# Nanobody mutations against a UPF0250 protein

The target was the UPF0250 protein GCM10007876_29280 from Oceanospirillaceae, possibly just one domain of it. The site was mostly helical, formed by two stretches of the chain and their adjoining loops.

Target sequence: MQNQEPPKIEFPCPGYPIKVLGENAHDFQDFVIETLRGLMPEDDIDLLGMRSAPSRNGRFLSITVKIVAQSEGHLSTIHETFMSSSRVRMVL

Starting nanobody: DVQLQESGGGLVQAGGSLRLSCAASGSISSPLVMGWWRQAPGKEREFVARIDKVGDIILADSVKGRFTISIDSAENTLALQMNRLKPEDTAVYYCFAISRKKYWGQGTQVTVSS

Predicted complex (target, then binder):
């Protein structure tokens, strides 16, 4: 173990928040949904609770969605997949 | 140019097995994720399974314990071993890959008769 305390997150972790920031395009939320649908079963994505918010100047759109995270590797793959797209600025 | 090509679909009786294969063209190198979707008539397409570049696997609950996904990185070939098939597994099965772009195959029909 890399530190003396156990990890705080146990997997699978329901309700794990993912935030994706990207260019404010009409289909950006659909892009986030379709990306997640390629990475996990649809039942593991909280589509009803998904939220979008534009940046103050409207140049960016932030999509927040909760998922069931299966492992650190699952989260790493989600981050890497989103960051491979030129449409995505940041993943939190 | 055909970038993903599925094979191995067909007609099988309930309880039987099929093995699907998906060959990736050389233009898809080092994918982050490869996997399978399926779509039955009149239904939305459904996630089946995926495997990432380090071999981490996610399966849909409906196929856990019955389906196995694997990749032959030397051949750039994805496989889906489907055991104890049920009529509910009847669908067109699509291979997909994610790299800098997302790729889908044309699909292969799997029909499971009772």

All structures and binding outcomes here were computed, and none was measured. Numbering runs sequentially along each chain, without an antibody scheme. Each mutant was compared with the parent sequence, meaning the best design up to that point.

## CDR2 and the center of the interface

The first mutant had leucine in place of Asp56, a CDR2 residue that grazed target Ser71, Gly73 and His74. It ranked far lower, and no reliable bound arrangement emerged. This edge of the site may need a polar partner.

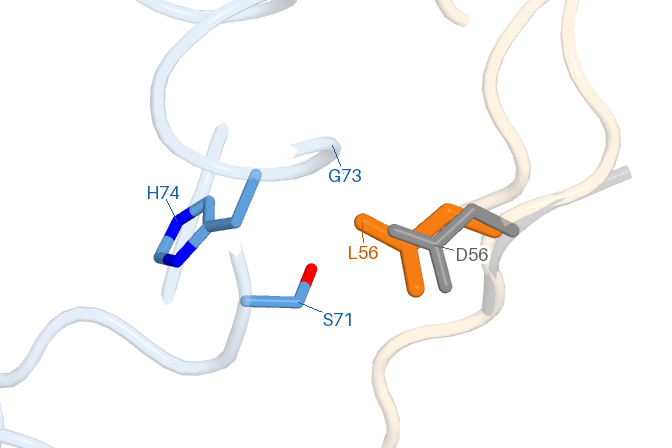
Leucine in place of Asp56, overlaid on the parent's pose near target Ser71, Gly73 and His74, with the old side chain gray, the new one orange and target residues blue. Here and below, any dashes link polar atoms that lie close in one sampled model; the description keeps to bonds found in a majority of the models.

A double mutant put alanine in place of Val33 in CDR1 and tyrosine in place of Phe96 in CDR3. The originals rested against target Leu39 and Gly38, respectively. The predicted effect was strongly negative, and the nanobody could not be placed with confidence. Lost packing or crowding by the added hydroxyl could be responsible, but the two mutations were not separated.

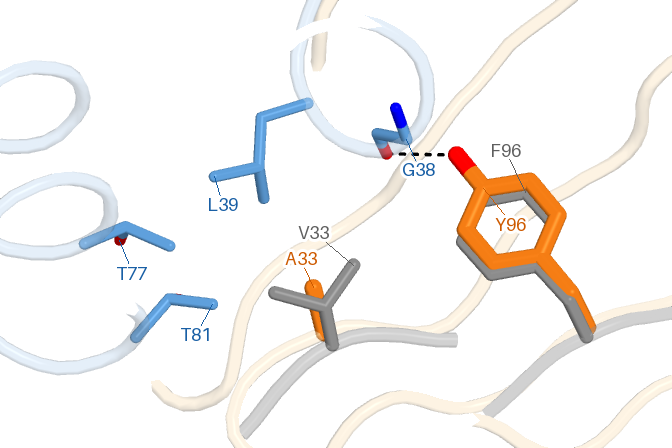
Alanine in place of Val33 and tyrosine in place of Phe96, with target Gly38, Leu39, Thr77 and Thr81.

Next came tyrosine in place of Asp52, a CDR2 residue hydrogen-bonded to target Thr77. This mutant ranked far below the parent sequence. Its docking was too uncertain to interpret, though a large, rigid ring may simply not fit there.

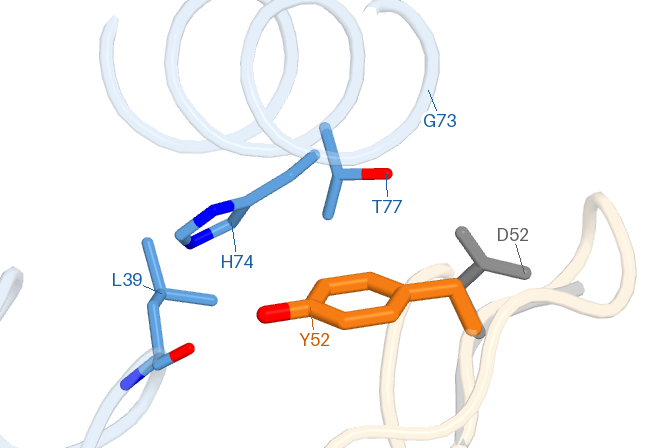
Tyrosine in place of Asp52, overlaid on the parent's pose near target Leu39, Gly73, His74 and Thr77.

## The loops around the rim

Glutamine in place of Pro31 changed a CDR1 residue with no lasting target contact. The predicted effect was positive, and the mutation was kept. Gln31 made no lasting contact either, but binder Arg100 gained a hydrogen bond to the backbone of target Ser84, while binder Lys102 stopped packing against target Thr35. Removing the proline may have let the loops settle differently.

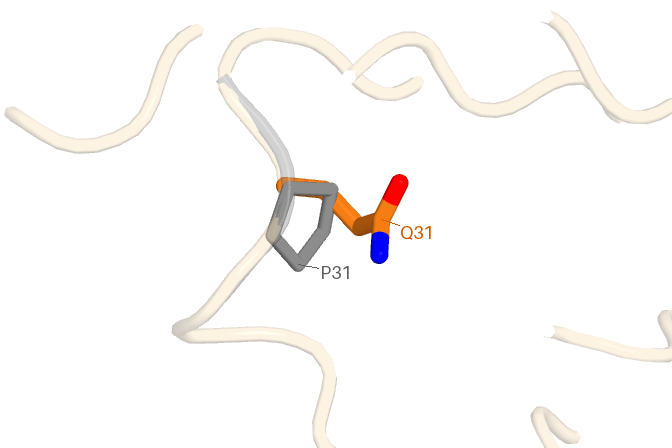
Glutamine in place of Pro31, with no target residue near enough to draw.

Glutamate in place of Asp56 was then paired with glycine in place of Arg100. The aspartate skimmed target Ser71 and Gly73, and the CDR3 arginine bonded to the target's Ser84 backbone. The pair ranked higher and became the parent sequence. Glu56 hydrogen-bonded to target Ser71 and the His74 backbone and lay against Gly73, while Gly100 only brushed Ser84. Glutamate's extra methylene plausibly brought its carboxylate within reach, although neither mutation can be credited alone.

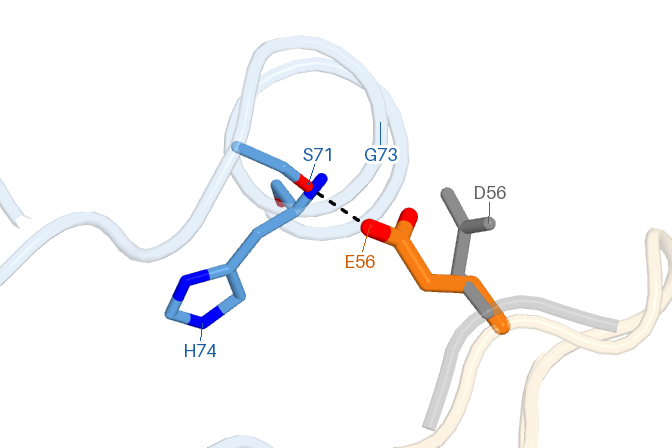
Glutamate in place of Asp56, with target Ser71, Gly73 and His74.

Aspartate in place of Lys101 reversed a CDR3 charge that had no consistent partner on the target. The mutant ranked higher and was carried forward. Asp101 also lacked a partner, but the neighboring Gly100 backbone gained a hydrogen bond to target Ser84, suggesting an indirect effect on loop shape.

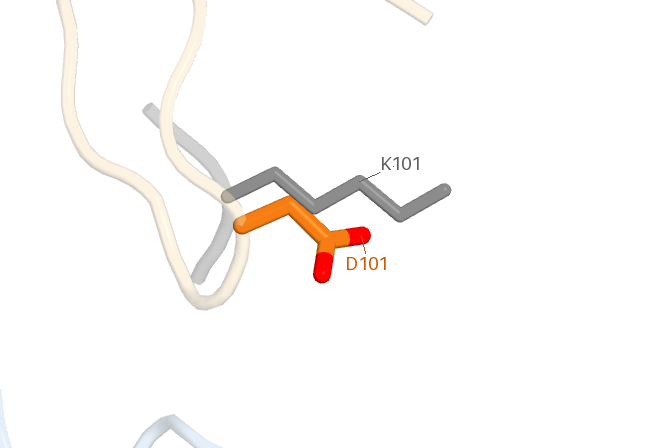
Aspartate in place of Lys101, with no target residue close enough to show.

With leucine in place of Gly100, whose backbone now bonded to target Ser84, the predicted effect was negative. Leucine packed against that serine without the hydrogen bond, and binder Lys102 regained its packing on target Thr35. Glycine's flexibility may have allowed a backbone geometry worth more than the added bulk.

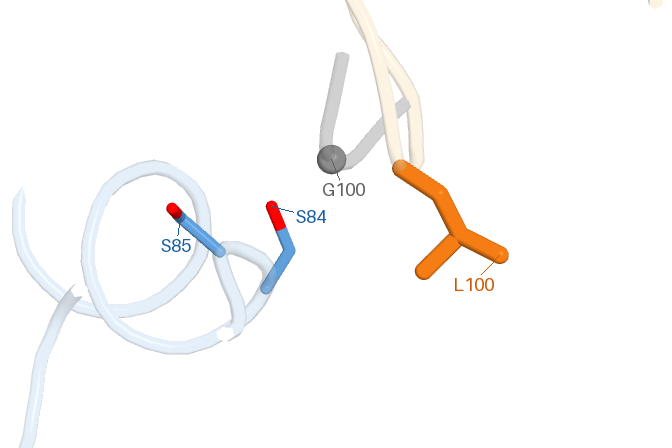
Leucine in place of Gly100, with target Ser84 and Ser85.

## Across the two helices

Lysine in place of Asp52 altered the hydrogen-bond partner of target Thr77. The predicted effect was neutral, so aspartate stayed. Lys52 lay along Thr77 and formed a salt bridge with target Glu80, but binder Lys53 lost its own bridge to Glu80 and binder Leu32 lost its packing there. Binder Glu56 also switched a hydrogen bond from target Ser71 to Thr77. The gains and losses apparently canceled.

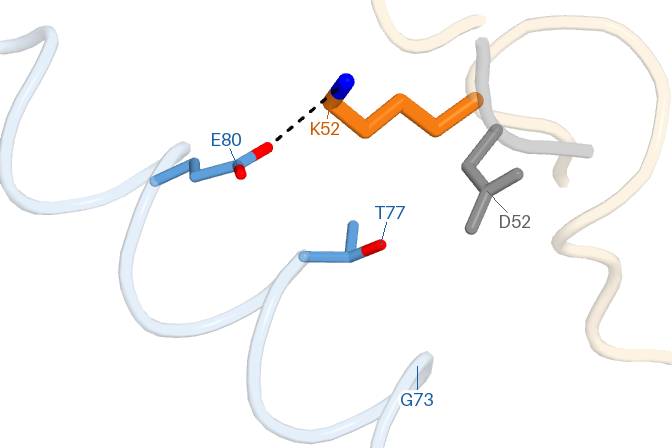
Lysine in place of Asp52, with target Gly73, Thr77 and Glu80.

Another mutant carried glutamine in place of Phe96, the ring covering target Gly38. It ranked much lower. Glutamine hardly reached Gly38, although binder Lys102 gained packing and a hydrogen bond with target Thr35. A glycine leaves a flat patch of helix exposed, which probably suited a broad ring better than a flexible amide.

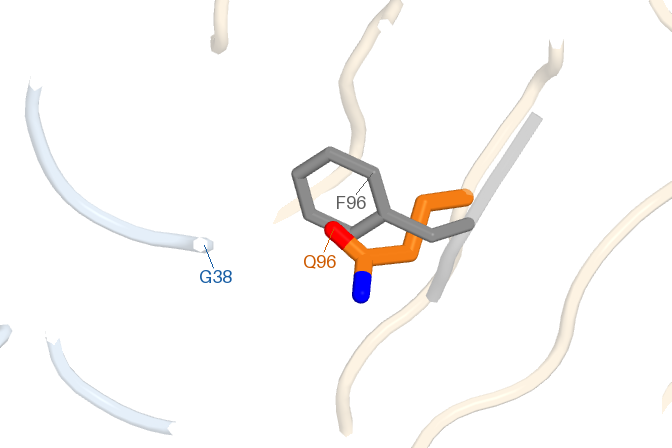
Glutamine in place of Phe96, with target Gly38.

Tryptophan in place of Leu32 enlarged a CDR1 side chain that leaned on target Glu80 and Thr81. The predicted effect was negative. Trp32 found no stable contact, and binder Gln31 packed against Glu80 instead. Binder Arg50 lost its packing on target Leu39, and binder Gly100 its bond to target Ser84, so the indole may have shifted the wider interface.

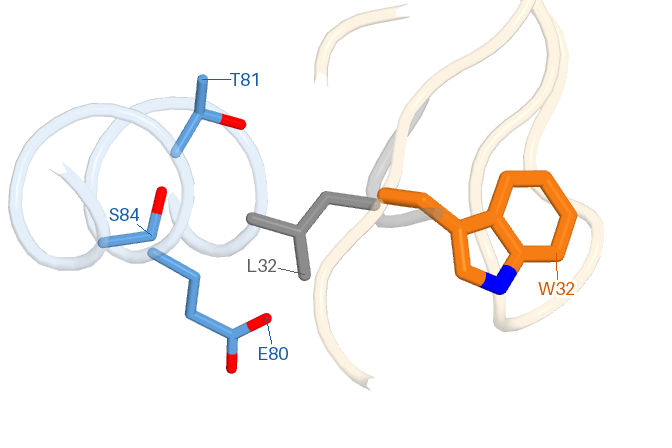
Tryptophan in place of Leu32, with target Glu80, Thr81 and Ser84.

Methionine in place of Lys102 removed a CDR3 charge that lightly touched target Glu34 and Thr35. This mutant ranked higher and became the parent sequence. Methionine made only glancing contact with those residues and target Gly38, so the contacts did not explain the gain.

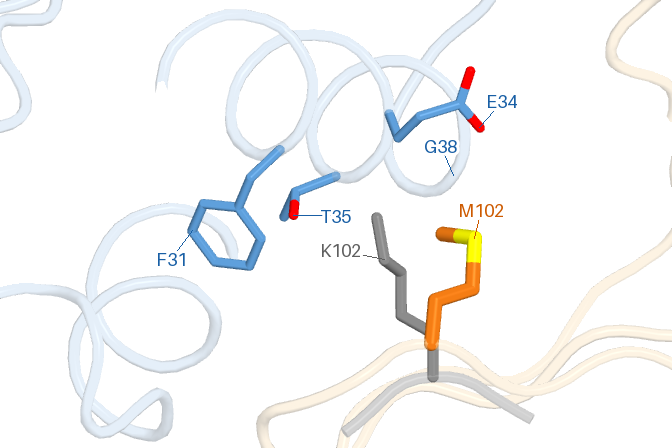
Methionine in place of Lys102, with target Phe31, Glu34, Thr35 and Gly38.

Leucine in place of Phe96 put a smaller hydrophobic group where the ring met target Gly38. The predicted effect was large and negative. Leucine still packed against Gly38, and binder Met102 gained packing on target Glu34. Together with the glutamine result, this suggested that the ring's size and flatness mattered beyond hydrophobicity alone.

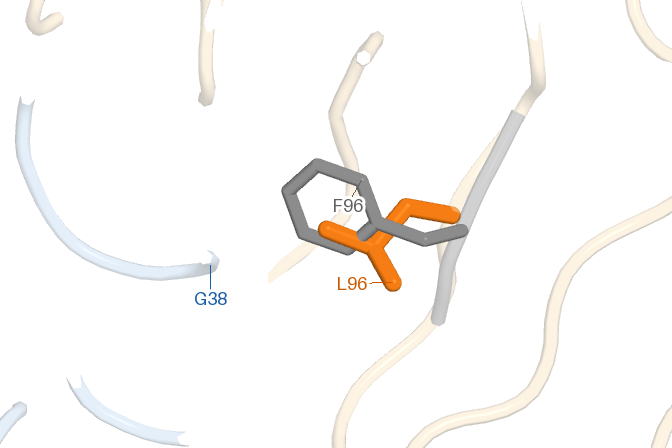
Leucine in place of Phe96, with target Gly38.

## The flanks of CDR3 and CDR1

Arginine in place of Ser99 lengthened a CDR3 residue that just reached target Ser84. The mutant ranked about level and was not kept. Arginine made the same faint contact, probably leaving most of its length in solvent.

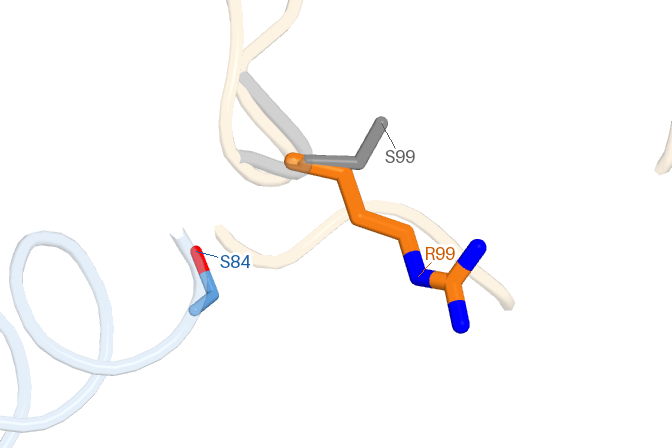
Arginine in place of Ser99, with target Ser84.

Two CDR1 mutations came together, arginine in place of Ser30 and alanine in place of Met34. Neither original residue consistently touched the target. The predicted effect was neutral, and the parent sequence stayed. The replacements formed no lasting contacts either, which may explain the indifference.

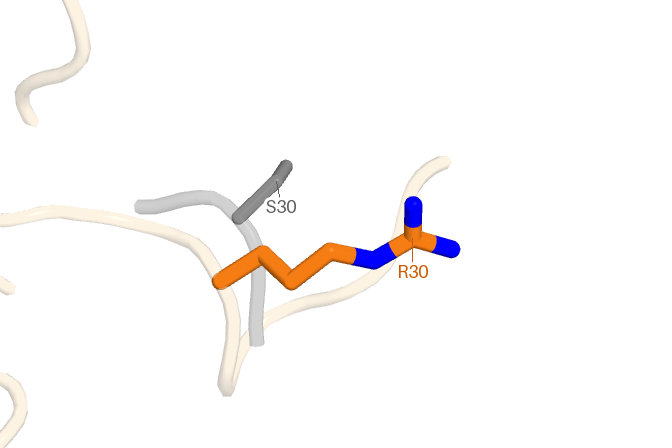
Arginine in place of Ser30, with no target residue within drawing range.

## CDR2 and the tip of CDR3

Methionine was tried in place of Asp52, which was still hydrogen-bonded to target Thr77. The mutant ranked lower. Met52 packed against target Thr77 and Glu80, and binder Glu56 again traded its bond with target Ser71 for one with Thr77. This position seemed to need a polar interaction: lysine had offered a salt bridge in exchange, whereas methionine offered only packing.

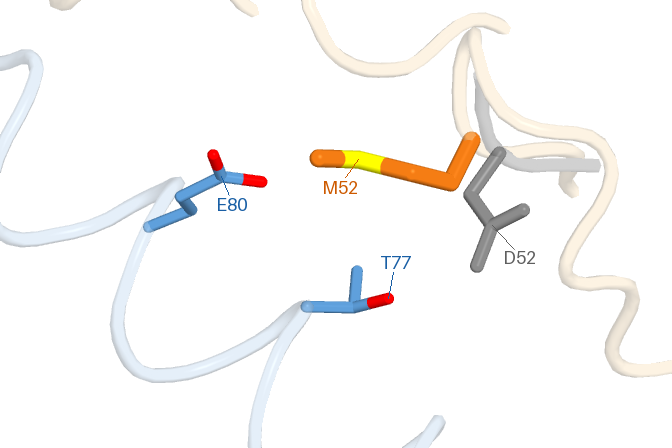
Methionine in place of Asp52, with target Thr77 and Glu80.

Leucine in place of Gly100 came up again, now alongside Met102, with the glycine backbone still bonded to target Ser84. It ranked below the parent sequence. Leucine rested on Ser84, and the backbone of binder Ser99 took over the hydrogen bond. Since a bond survived, glycine's advantage may have lain in the loop shape it allowed.

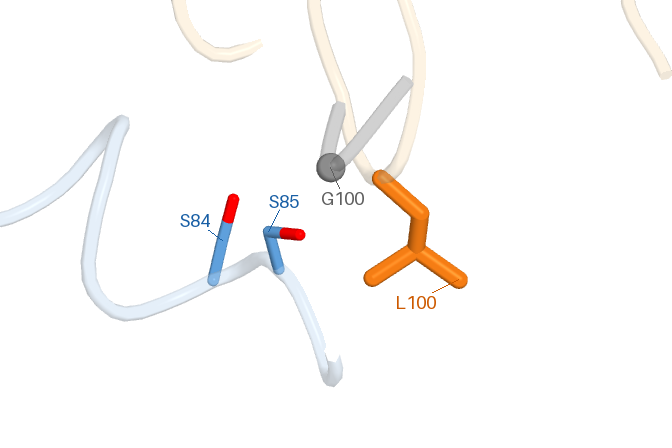
Leucine in place of Gly100, beside target Ser84 and Ser85.

Histidine in place of Arg50 changed a CDR2 residue that both packed against target Leu39 and hydrogen-bonded to its backbone. The predicted effect was strongly negative. Histidine kept the packing but bonded to the backbone of target Gly38 instead. Arginine's reach and charge may have mattered, since backbone carbonyls at a helix's C-terminal end suit a cationic donor.

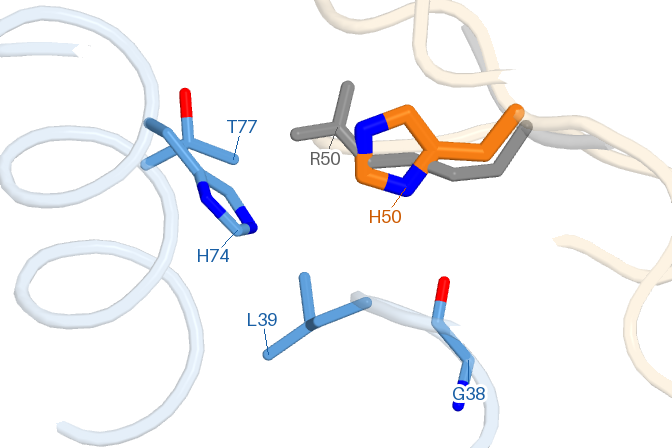
Histidine in place of Arg50, with target Gly38, Leu39, His74 and Thr77.

Tyrosine in place of Ser99, which grazed target Ser84, left the ranking essentially unchanged and was not adopted. Like arginine, the ring only skimmed Ser84, consistent with a tolerant position on the rim.

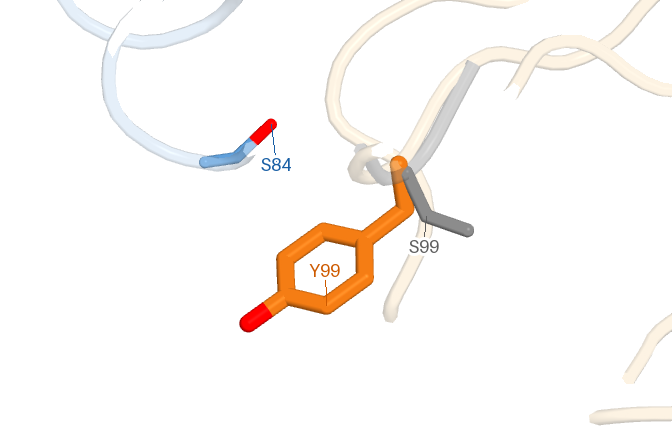
Tyrosine in place of Ser99, with target Ser84.

## The whole interface

The best design carried Gln31, Glu56, Gly100, Asp101 and Met102. It ranked far higher than the starting nanobody, and its interface was predicted with confidence.

Final nanobody: DVQLQESGGGLVQAGGSLRLSCAASGSISSQLVMGWWRQAPGKEREFVARIDKVGEIILADSVKGRFTISIDSAENTLALQMNRLKPEDTAVYYCFAISGDMYWGQGTQVTVSS

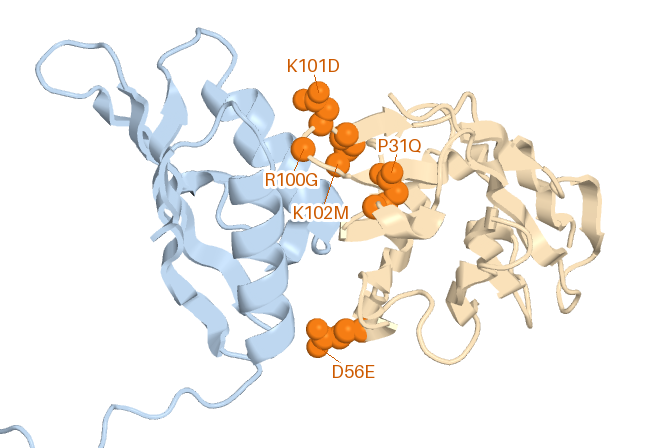
The final complex, with the target pale blue, the binder pale orange and side chains that differ from the start as orange spheres.

The predictions favored a binder that covered target Gly38 and Leu39, with an aromatic Phe96 over the glycine and a long, cationic Arg50 reaching the leucine's backbone. Binder Val33, Ile98 and framework Phe47 added hydrophobic packing around them. Framework Trp37 and Arg45, neither of which was varied, engaged target Arg37, and Arg45 also formed a salt bridge with target Glu34.

Along the other helix, the favored design used polar contacts: binder Glu56 to target Ser71 and His74, Asp52 to target Thr77, and the Gly100 backbone to target Ser84. Medium-sized aliphatic residues packed alongside, with Leu32 on target Glu80 and Thr81 and Ile58 on target His74. Binder Gln31, Asp101 and Met102 were preferred despite little direct contact, and position 99 tolerated both large residues tried.

On the binder, the predictions argued against leucine or glutamine at 96, histidine at 50, tyrosine or methionine at 52, leucine at 56 or 100, and tryptophan at 32.